Editing a minibinder against a lactate racemase C-terminal domain-containing protein from Bacillota

Target sequence: MYKRNIPEKVDVVIASCGGYPKDINLYQAQKGLENASYAVKDGGSIILLAECGEGLGDATFEYWMLRAKTPHDCVEWIKREFKIGAHKVAVICMVLETAKVYLVSNLDDALVKDIFFIPAETVQKALDTALKEYGQDAKVLVLPYANSTLPFVENAYETQEEEA

Starting binder: GEEEEEEEFEYDNENFKVKLEIGENGFLITLKNKDEGMKKKNKPLAKLIAALYKAAISNMEELEEPFEEAIEEMEEAEEELEEEEEQ

A model of the two together, with the target as the first chain:
């Protein structure tokens, strides 16, 4: 696990899972999404690149991801009923409550939308859309090996305790 | 403890400042748009970032030439947008 210090959270994280076998399905690729989420601002965007040639990957994970009607309902529902495999659904849905997720993959677009991601054909098309929201200034972090890279913000807590 | 090898490349013209900070297993791009009228013209910047991402997947250690090439592609895309507005 490689740690990546960044001075502040960014507007866009481009996260590649590093290819096969880490991106054979979404269940495996989810770690890269989680790691990217530590670097992105609230309201920012994550562009996840994962081929997902074997689909969603885990039958329990697939069942719960496709049963969820919204990320928020899924988070609340899973908090009440813990099940093996459901914890990854909760992690994904918690990320979706704070950031948009674009997925560049071989998954069918309808399936990608059913799990609350925005399908994108290419990184450039995802960036075209994501960068429209950040206008004059933008910070973009690129993690080619997101599953093994943990970004963290040094000094994130230095100034938030000004209350005396 | 500060023995990380980091490279930094910067491009600065009248419209944009682009800073590329290369670290271990990743890189950070900082974009500054100097022209407030350019706020809605994100396509050249998206092209720059996509080109750098593609080059980095191939070789993280040799991004200087790819950075220079990506800047040229961004400038060409910017000129095309300006020509469309004049017509």
């Amino acid at each position: 696990m490689y740690k990546r210090n960044i001075p502040e959270k960014v507007d866009v994280v481009i996260a590649s899972c590093g290819g096969y076998p880490k991106d054979i399905n979404l269940y495996q690729a989810q770690k890269g999404l989680e790691n990217a989420s530590y670097a992105v601002k609230d309201g920012g965007s994550i562009i996840l690149l994962a081929e997902c040639g074997e689909g969603l990957g885990d039958a329990t994970f697939e069942y719960w991801m496709l049963r969820a009607k919204t990320p928020h309902d899924c988070v609340e529902w899973i908090k009440r009923e813990f099940k093996i495999g459901a914890h990854k659904v909760a992690v994904i849905c918690m990320v979706l409550e704070t950031a948009k997720v674009y997925l560049v993959s071989n998954l069918d677009d309808a399936l990608v939308k059913d799990i609350f991601f925005i399908p994108a054909e290419t990184v450039q098309k995802a960036l075209d859309t994501a960068l429209k929201e950040y206008g004059q200034d933008a910070k973009v972090l690129v993690l080619p090996y997101a599953n093994s890279t943990l970004p963290f913000v040094e000094n994130a807590y230095e100034t938030q305790e000004e209350e005396a | 403890g500060e023995e990380e090898e980091e490279e930094e490349f910067e491009y600065d013209n009248e419209n944009f400042k682009v800073k590329l900070e290369i670290g271990e297993n990743g890189f950070l791009i900082t974009l500054k748009n100097k022209d407030e009228g350019m706020k809605k013209k994100n396509k050249p910047l998206a092209k720059l970032i996509a080109a750098l991402y593609k080059a980095a997947i191939s070789n993280m250690e040799e991004l200087e030439e790819p950075f220079e090439e990506a800047i040229e592609e961004m400038e060409e895309a910017e000129e095309e947008l300006e020509e469309e507005e004049e017509q």

All structures and effects here come from computational prediction, and none has been confirmed by experiment.

Step 1. The binder edits are G26→D + E36→Q + I49→K + I57→M. In the binder's first helix, I49 rests against target L127 and V140, and I57 against P144. Strand residue G26 grazes target R4, and loop residue E36 grazes Q136. The set is predicted to be strongly deleterious, so the starting design remains the baseline. D26 gains a salt bridge to R4 and M57 shifts to target S16 and L49, but K49 leaves V140 and lies against L127 and L131. Placing a charge among these leucines is a plausible cost.

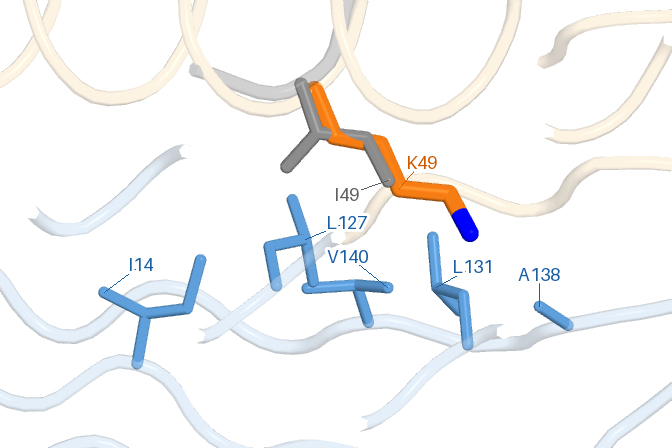
I49→K near target L127, L131 and V140, with the old side chain gray, the new one orange and target residues blue. Dashes in these pictures mark polar contacts in a single prediction; a bond that most other predictions lack is treated as absent in the text.

Step 2. Next comes L28→Y + L31→I + K39→W. On the binder's third strand, L28 touches target L141 and L31 pairs backbones with A138, while loop residue K39 lies against G135 and Q136. The variant comes out behind in the prediction. Y28 reaches further, to target P7, V10 and K139, and I31 keeps its pairing. W39 hydrogen-bonds to the G135 backbone but leaves Q136. Binder T30 loses target K139, so the larger rings may displace useful contacts.

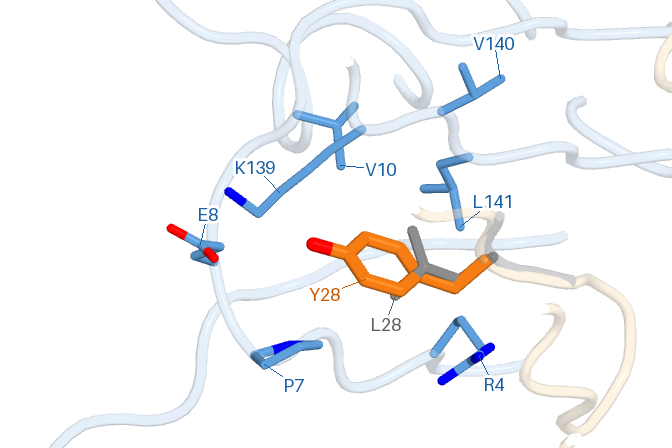
L28→Y beside target P7, V10, K139 and L141.

Step 3. In N25→D + K32→L, the binder's loop residue N25 sits against target Y2, and strand residue K32 skims Q136 and D137. The pair is predicted to be neutral and is not kept. D25 retains Y2 and adds target T149, while L32 settles against Q136. These peripheral sites appear tolerant of a change in charge.

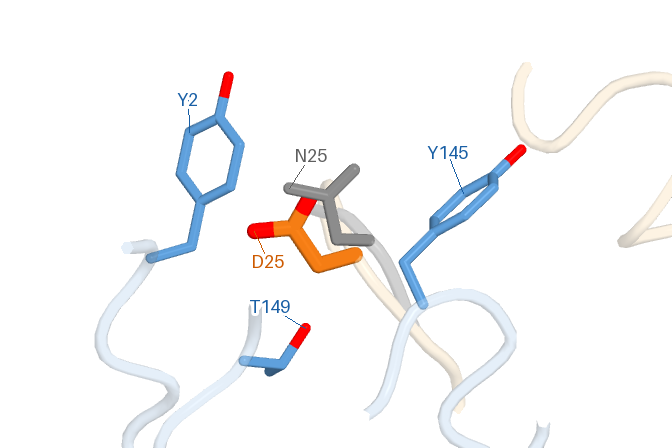
N25→D with target Y2, Y145 and T149.

Step 4. G23→D + N25→T + F27→Y alters binder G23, on the second strand and just within reach of target R4, along with N25 beside Y2. F27, on the third strand, meets target V142 through both backbone and side chain. The prediction puts this variant behind the baseline. D23 forms a salt bridge with R4, T25 adds T149, and Y27 keeps the V142 contacts. Binder L31 no longer rests on A138, but the contacts offer no clear cause.

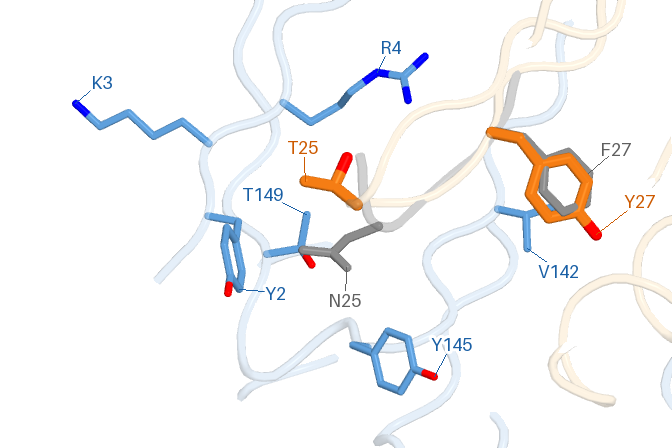
N25→T and F27→Y near target Y2, V142 and T149.

Step 5. The edits are E6→D + L31→I + A50→V. Binder loop residue E6 has a salt bridge to target R4, L31 adjoins A138, and helix residue A50 faces Q124. The predicted effect is neutral, and the baseline stands. The shorter D6 loses the bridge, I31 keeps only its backbone pairing, and V50 adds target V123. The bridge may be dispensable, unless the added valine contact offsets its loss.

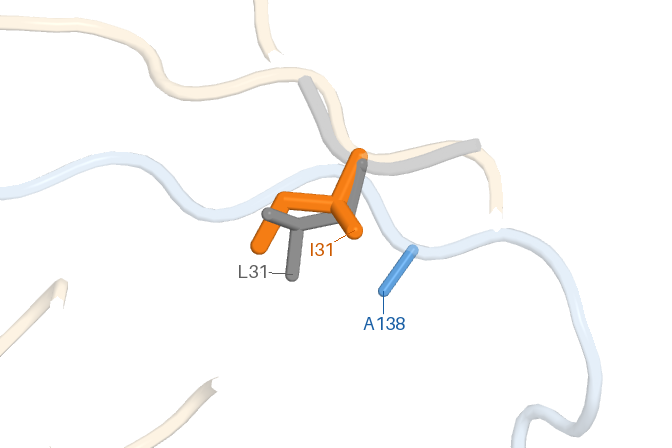
L31→I next to target A138.

Step 6. N25→S + E36→Q + I49→M revisits the binder's loop contacts with target Y2 and Q136, and its helix contact with L127 and V140. It comes out far behind in the prediction. S25 and M49 keep their partners, while Q36 has no stable one, which explains little. A flexible methionine may fit less well than branched isoleucine. However, E36→Q also appears in step 1, so position 49 cannot take sole blame.

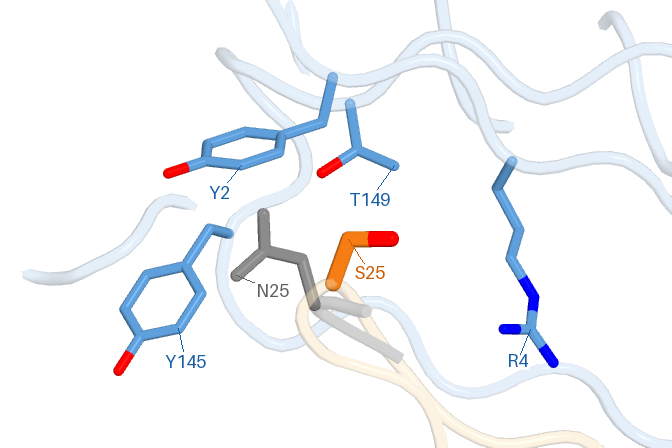
N25→S near target Y2, Y145 and T149.

Step 7. The set is F27→E + K39→Q + K43→R + I57→P. Binder F27 covers target V142, K39 meets G135 and Q136, and helix residues K43 and I57 lie near D128 and against P144, respectively. The change is predicted to be strongly deleterious, and the binder can no longer be placed reliably. Likely causes include a carboxylate facing nonpolar V142 and a proline disturbing the helix.

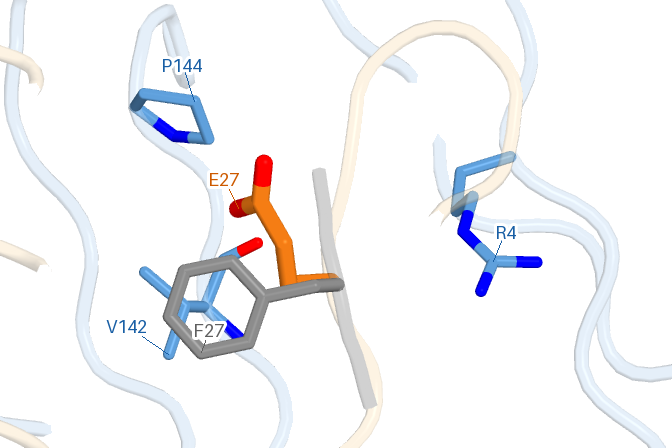
F27→E with target R4, V142 and P144.

Step 8. E21→K + G23→D + L45→A changes binder second-strand residues that brush target R4, plus a helix leucine that brushes L131. The variant falls behind in the prediction. D23 again bridges to R4, K21 stays marginally close to it, and A45 loses L131. A lysine near the arginine, or the smaller nonpolar surface at 45, could outweigh the bridge.

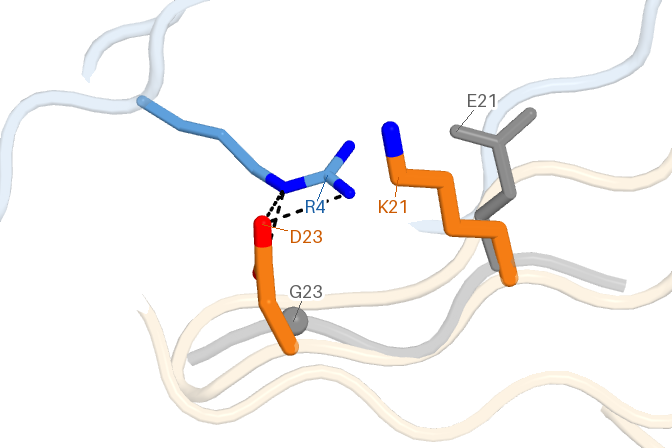
G23→D and E21→K around target R4.

Step 9. In F27→I + A46→Q + M60→K, binder F27 contacts target V142, helix residue A46 sits against L127 and D128, and loop residue M60 grazes P144. The combination is predicted to be deleterious. Q46 gains hydrogen bonds to D128 and reaches L131, but I27 keeps only its backbone pairing and K60 leaves P144. Neighbouring binder residues N42 and K47 lose side-chain contact with L131 and Q124, suggesting that glutamine crowds the helix interface.

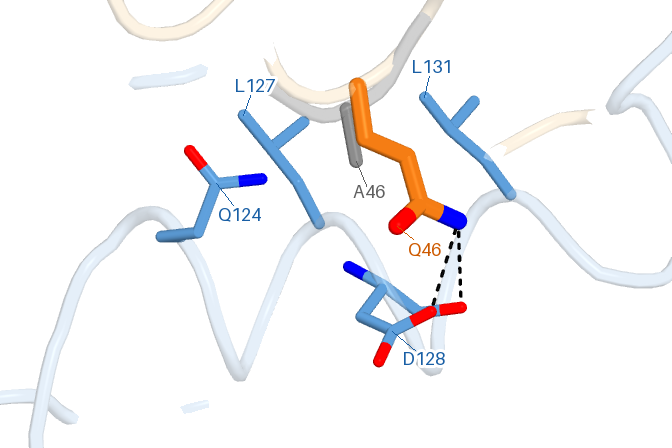
A46→Q against target L127, D128 and L131.

Step 10. The edits are F27→I + I29→V + N42→S. Binder F27 and I29 pair backbones with target V142 and V140, and helix residue N42 hydrogen-bonds to the L131 backbone. The variant comes out ahead in the prediction and becomes the baseline. I27 and V29 keep the pairing, and both side chains lie against their valine partners. S42 hydrogen-bonds to the side chain and backbone of D128. Smaller residues may let strand and helix seat together more closely. F27→I was also in step 9, so it does not ensure a gain.

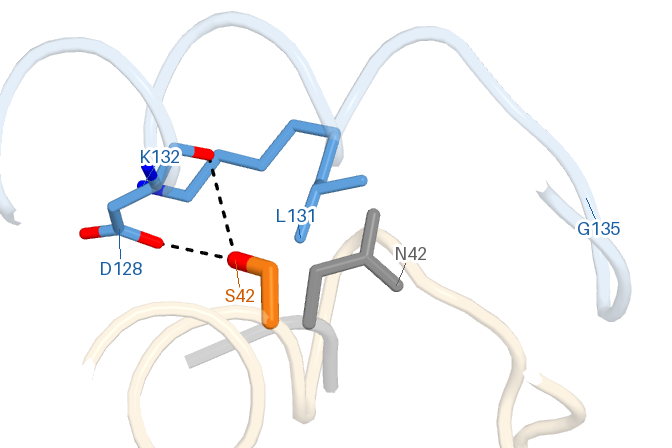
N42→S among target D128, L131 and K132.

Step 11. T30→P + A50→V replaces binder T30, on the third strand against target K139, and A50, facing Q124. The predicted effect is strongly deleterious, with no trustworthy arrangement of the complex. Since V50 was tolerated in step 5, proline is the likelier cause. It lacks an amide hydrogen and restricts the backbone in the middle of the pairing strand.

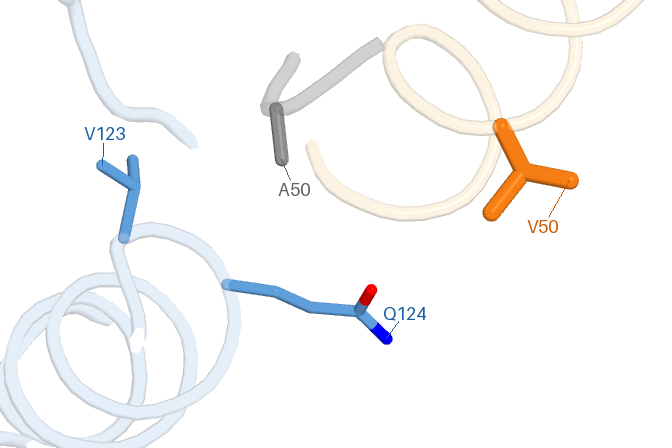
A50→V near target V123 and Q124, with the variant laid onto the earlier design's pose.

Step 12. In E6→I + I49→V, binder E6 has no lasting target contact in the current baseline, while I49 touches L127 and V140. The pair is predicted to be beneficial and is carried forward. I6 only grazes target R4, and V49 keeps L127 but loses V140. No added contact accounts for the gain. Together with the lysine and methionine variants, it is consistent with a preference for a compact, branched hydrophobe at 49.

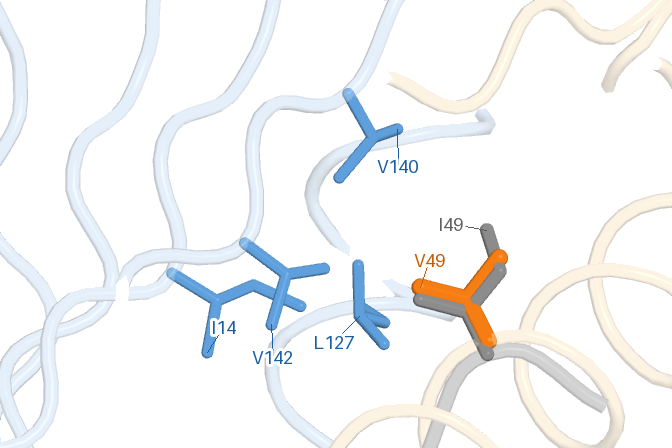
I49→V with target L127, V140 and V142.

Step 13. The set is L31→M + E36→M + K39→R + A56→G. Binder L31 touches target L131 and pairs with A138, E36 skims Q136, K39 now rests on K132, and helix residue A56 meets P144. This comes out behind the baseline in the prediction. M31 keeps the pairing but loses L131, R39 draws back from K132, and M36 and G56 have no stable partners. Thinner packing probably contributes, and glycine may also loosen the helix.

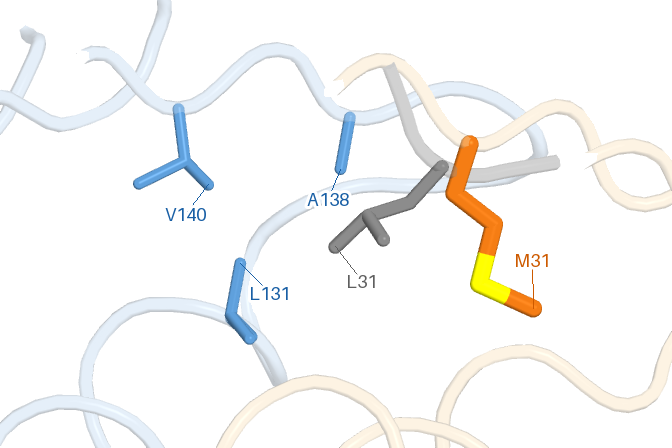
L31→M near target L131, A138 and V140.

Step 14. T30→V + E36→S + S42→D + A46→V changes binder residues at target K139, near Q136, hydrogen-bonded to D128, and against L127 and D128, respectively. A large deleterious effect is predicted. V30 keeps K139, S36 loses touch with the target, and V46 adds Q124. D42 trades the hydrogen bond for a negative charge close to D128. Repulsion is the most evident explanation, though the edit is not tested alone.

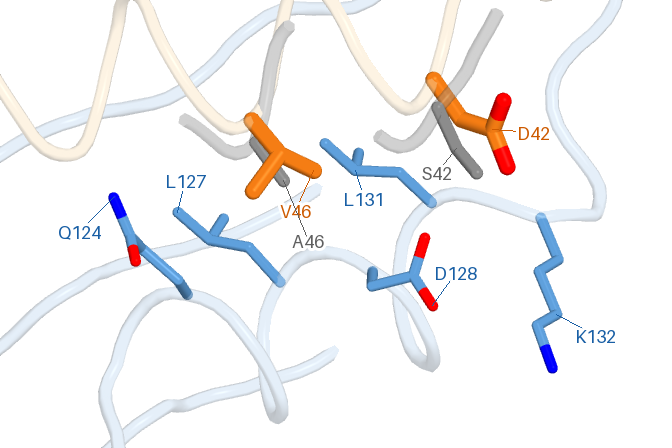
A46→V and S42→D beside target Q124, L127 and D128.

Step 15. K47→N + I57→E edits the binder helix where K47 lies against target Q124 and I57 against P144. The prediction places the pair behind. N47 gains a hydrogen bond to Q124, but E57 loses P144, and binder N33 loses its backbone pairing with Q136. A charged side chain is probably a poor partner for the nonpolar proline ring.

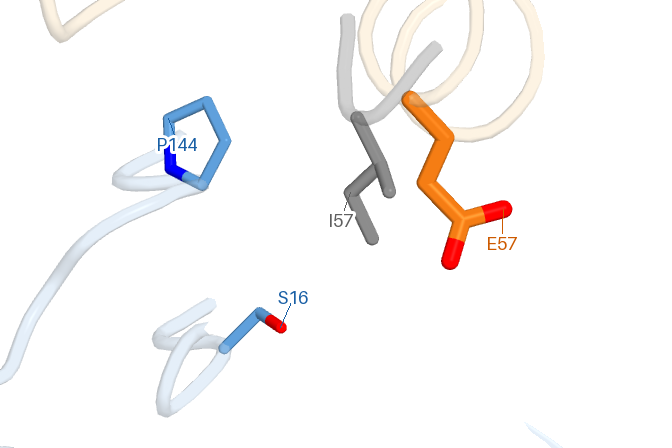
I57→E near target S16 and P144.

Step 16. L28→F + K32→H concerns the binder's third strand, where L28 touches target P7 and L141, and K32 skims Q136 and D137. The change is predicted to be neutral and is set aside. F28 extends to target I6, V10 and K139, and H32 hydrogen-bonds to D137. As in step 2, binder T30 loses K139, so a ring at 28 may largely exchange one contact for another.

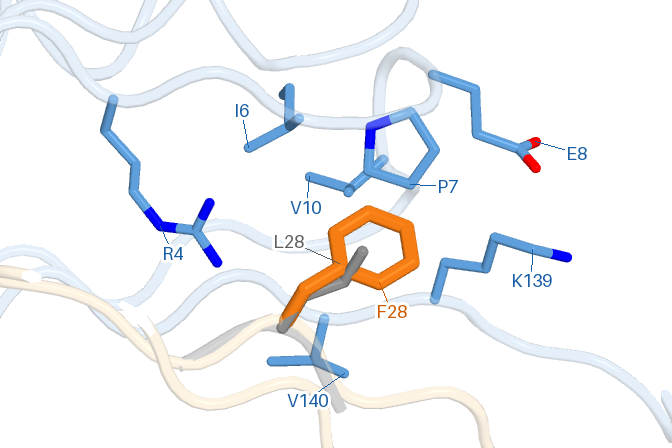
L28→F among target I6, P7, V10 and K139.

Step 17. In L31→F + Y53→F, binder L31 contacts target L131 and A138, and helix residue Y53 lies among target I14, L49, V123 and V142. The variant comes out level in the prediction, leaving the baseline unchanged. F31 holds only the backbone pairing, while F53 keeps the tyrosine's partners and adds A15 and S16. The ring, rather than the hydroxyl, seems to be what suits this mostly nonpolar pocket.

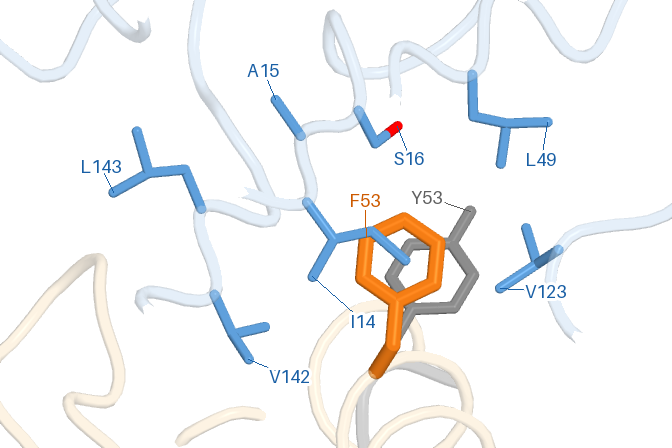
Y53→F among target I14, S16, L49, V123 and V142.

Step 18. The edits are E10→S + G23→D + L31→F + K40→N. Binder E10, on the first strand, and loop residue K40 have no stable target contact. G23 grazes target R4, and L31 meets L131 and A138. The set is predicted to be beneficial and is kept. D23 bridges to R4, F31 lies along Q136, D137 and A138, N40 brushes the G135 region, and S10 stays clear. Binder K41 gains backbone pairing with G135, and T30 a hydrogen bond to K139. Neither D23 nor F31 was part of a gain earlier, so the benefit may depend on the combination or on this baseline.

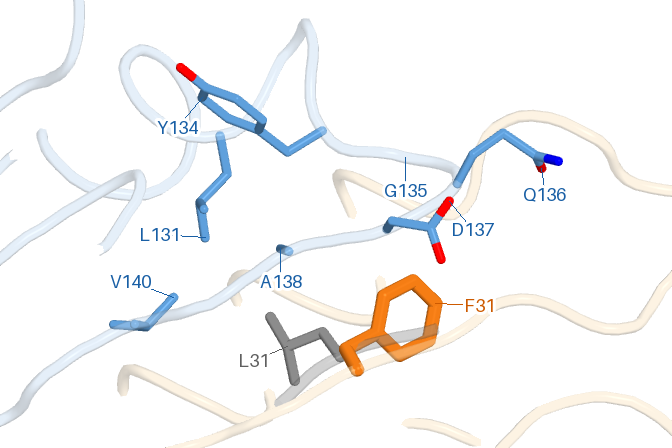
L31→F alongside target L131, Q136, D137 and A138.

The best design combines the edits of steps 10, 12 and 18. It comes out far ahead of the start in the prediction, with a confidently modelled interface.

Final binder: GEEEEIEEFSYDNENFKVKLEIDENGILVTFKNKDEGMKNKSKPLAKLVAALYKAAISNMEELEEPFEEAIEEMEEAEEELEEEEEQ

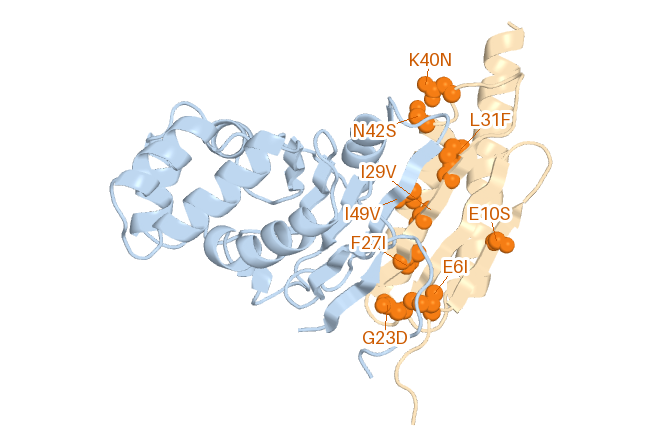
The whole final complex, with the target pale blue, the binder pale orange and side chains that differ from the start as orange spheres.

The predictions favor a binder strand whose positions 27, 29, 31 and 33 pair backbones with target V142, V140, A138 and Q136. Branched hydrophobes suit 27 and 29, and leucine or phenylalanine suits 31. An aspartate at 23 can bridge to target R4, although the bridge does not by itself guarantee a gain.

Along the binder helix, they favor serine at 42 near target D128 and K132, alanine at 46, and a compact hydrophobe at 49 against L127 and V140. Position 53 suits an aromatic ring in the pocket of target I14, L49, V123 and V142, with nonpolar residues at 56, 57 and 60 covering P144.

Because the edits came in groups, the cautions are inferences. The predictions disfavor proline in the pairing strand or helix, charges at binder 27, 49 or 57, an acid facing target D128, and extra bulk at binder 46. Every variant replacing binder E36 also falls behind, for reasons its slight target contact does not explain.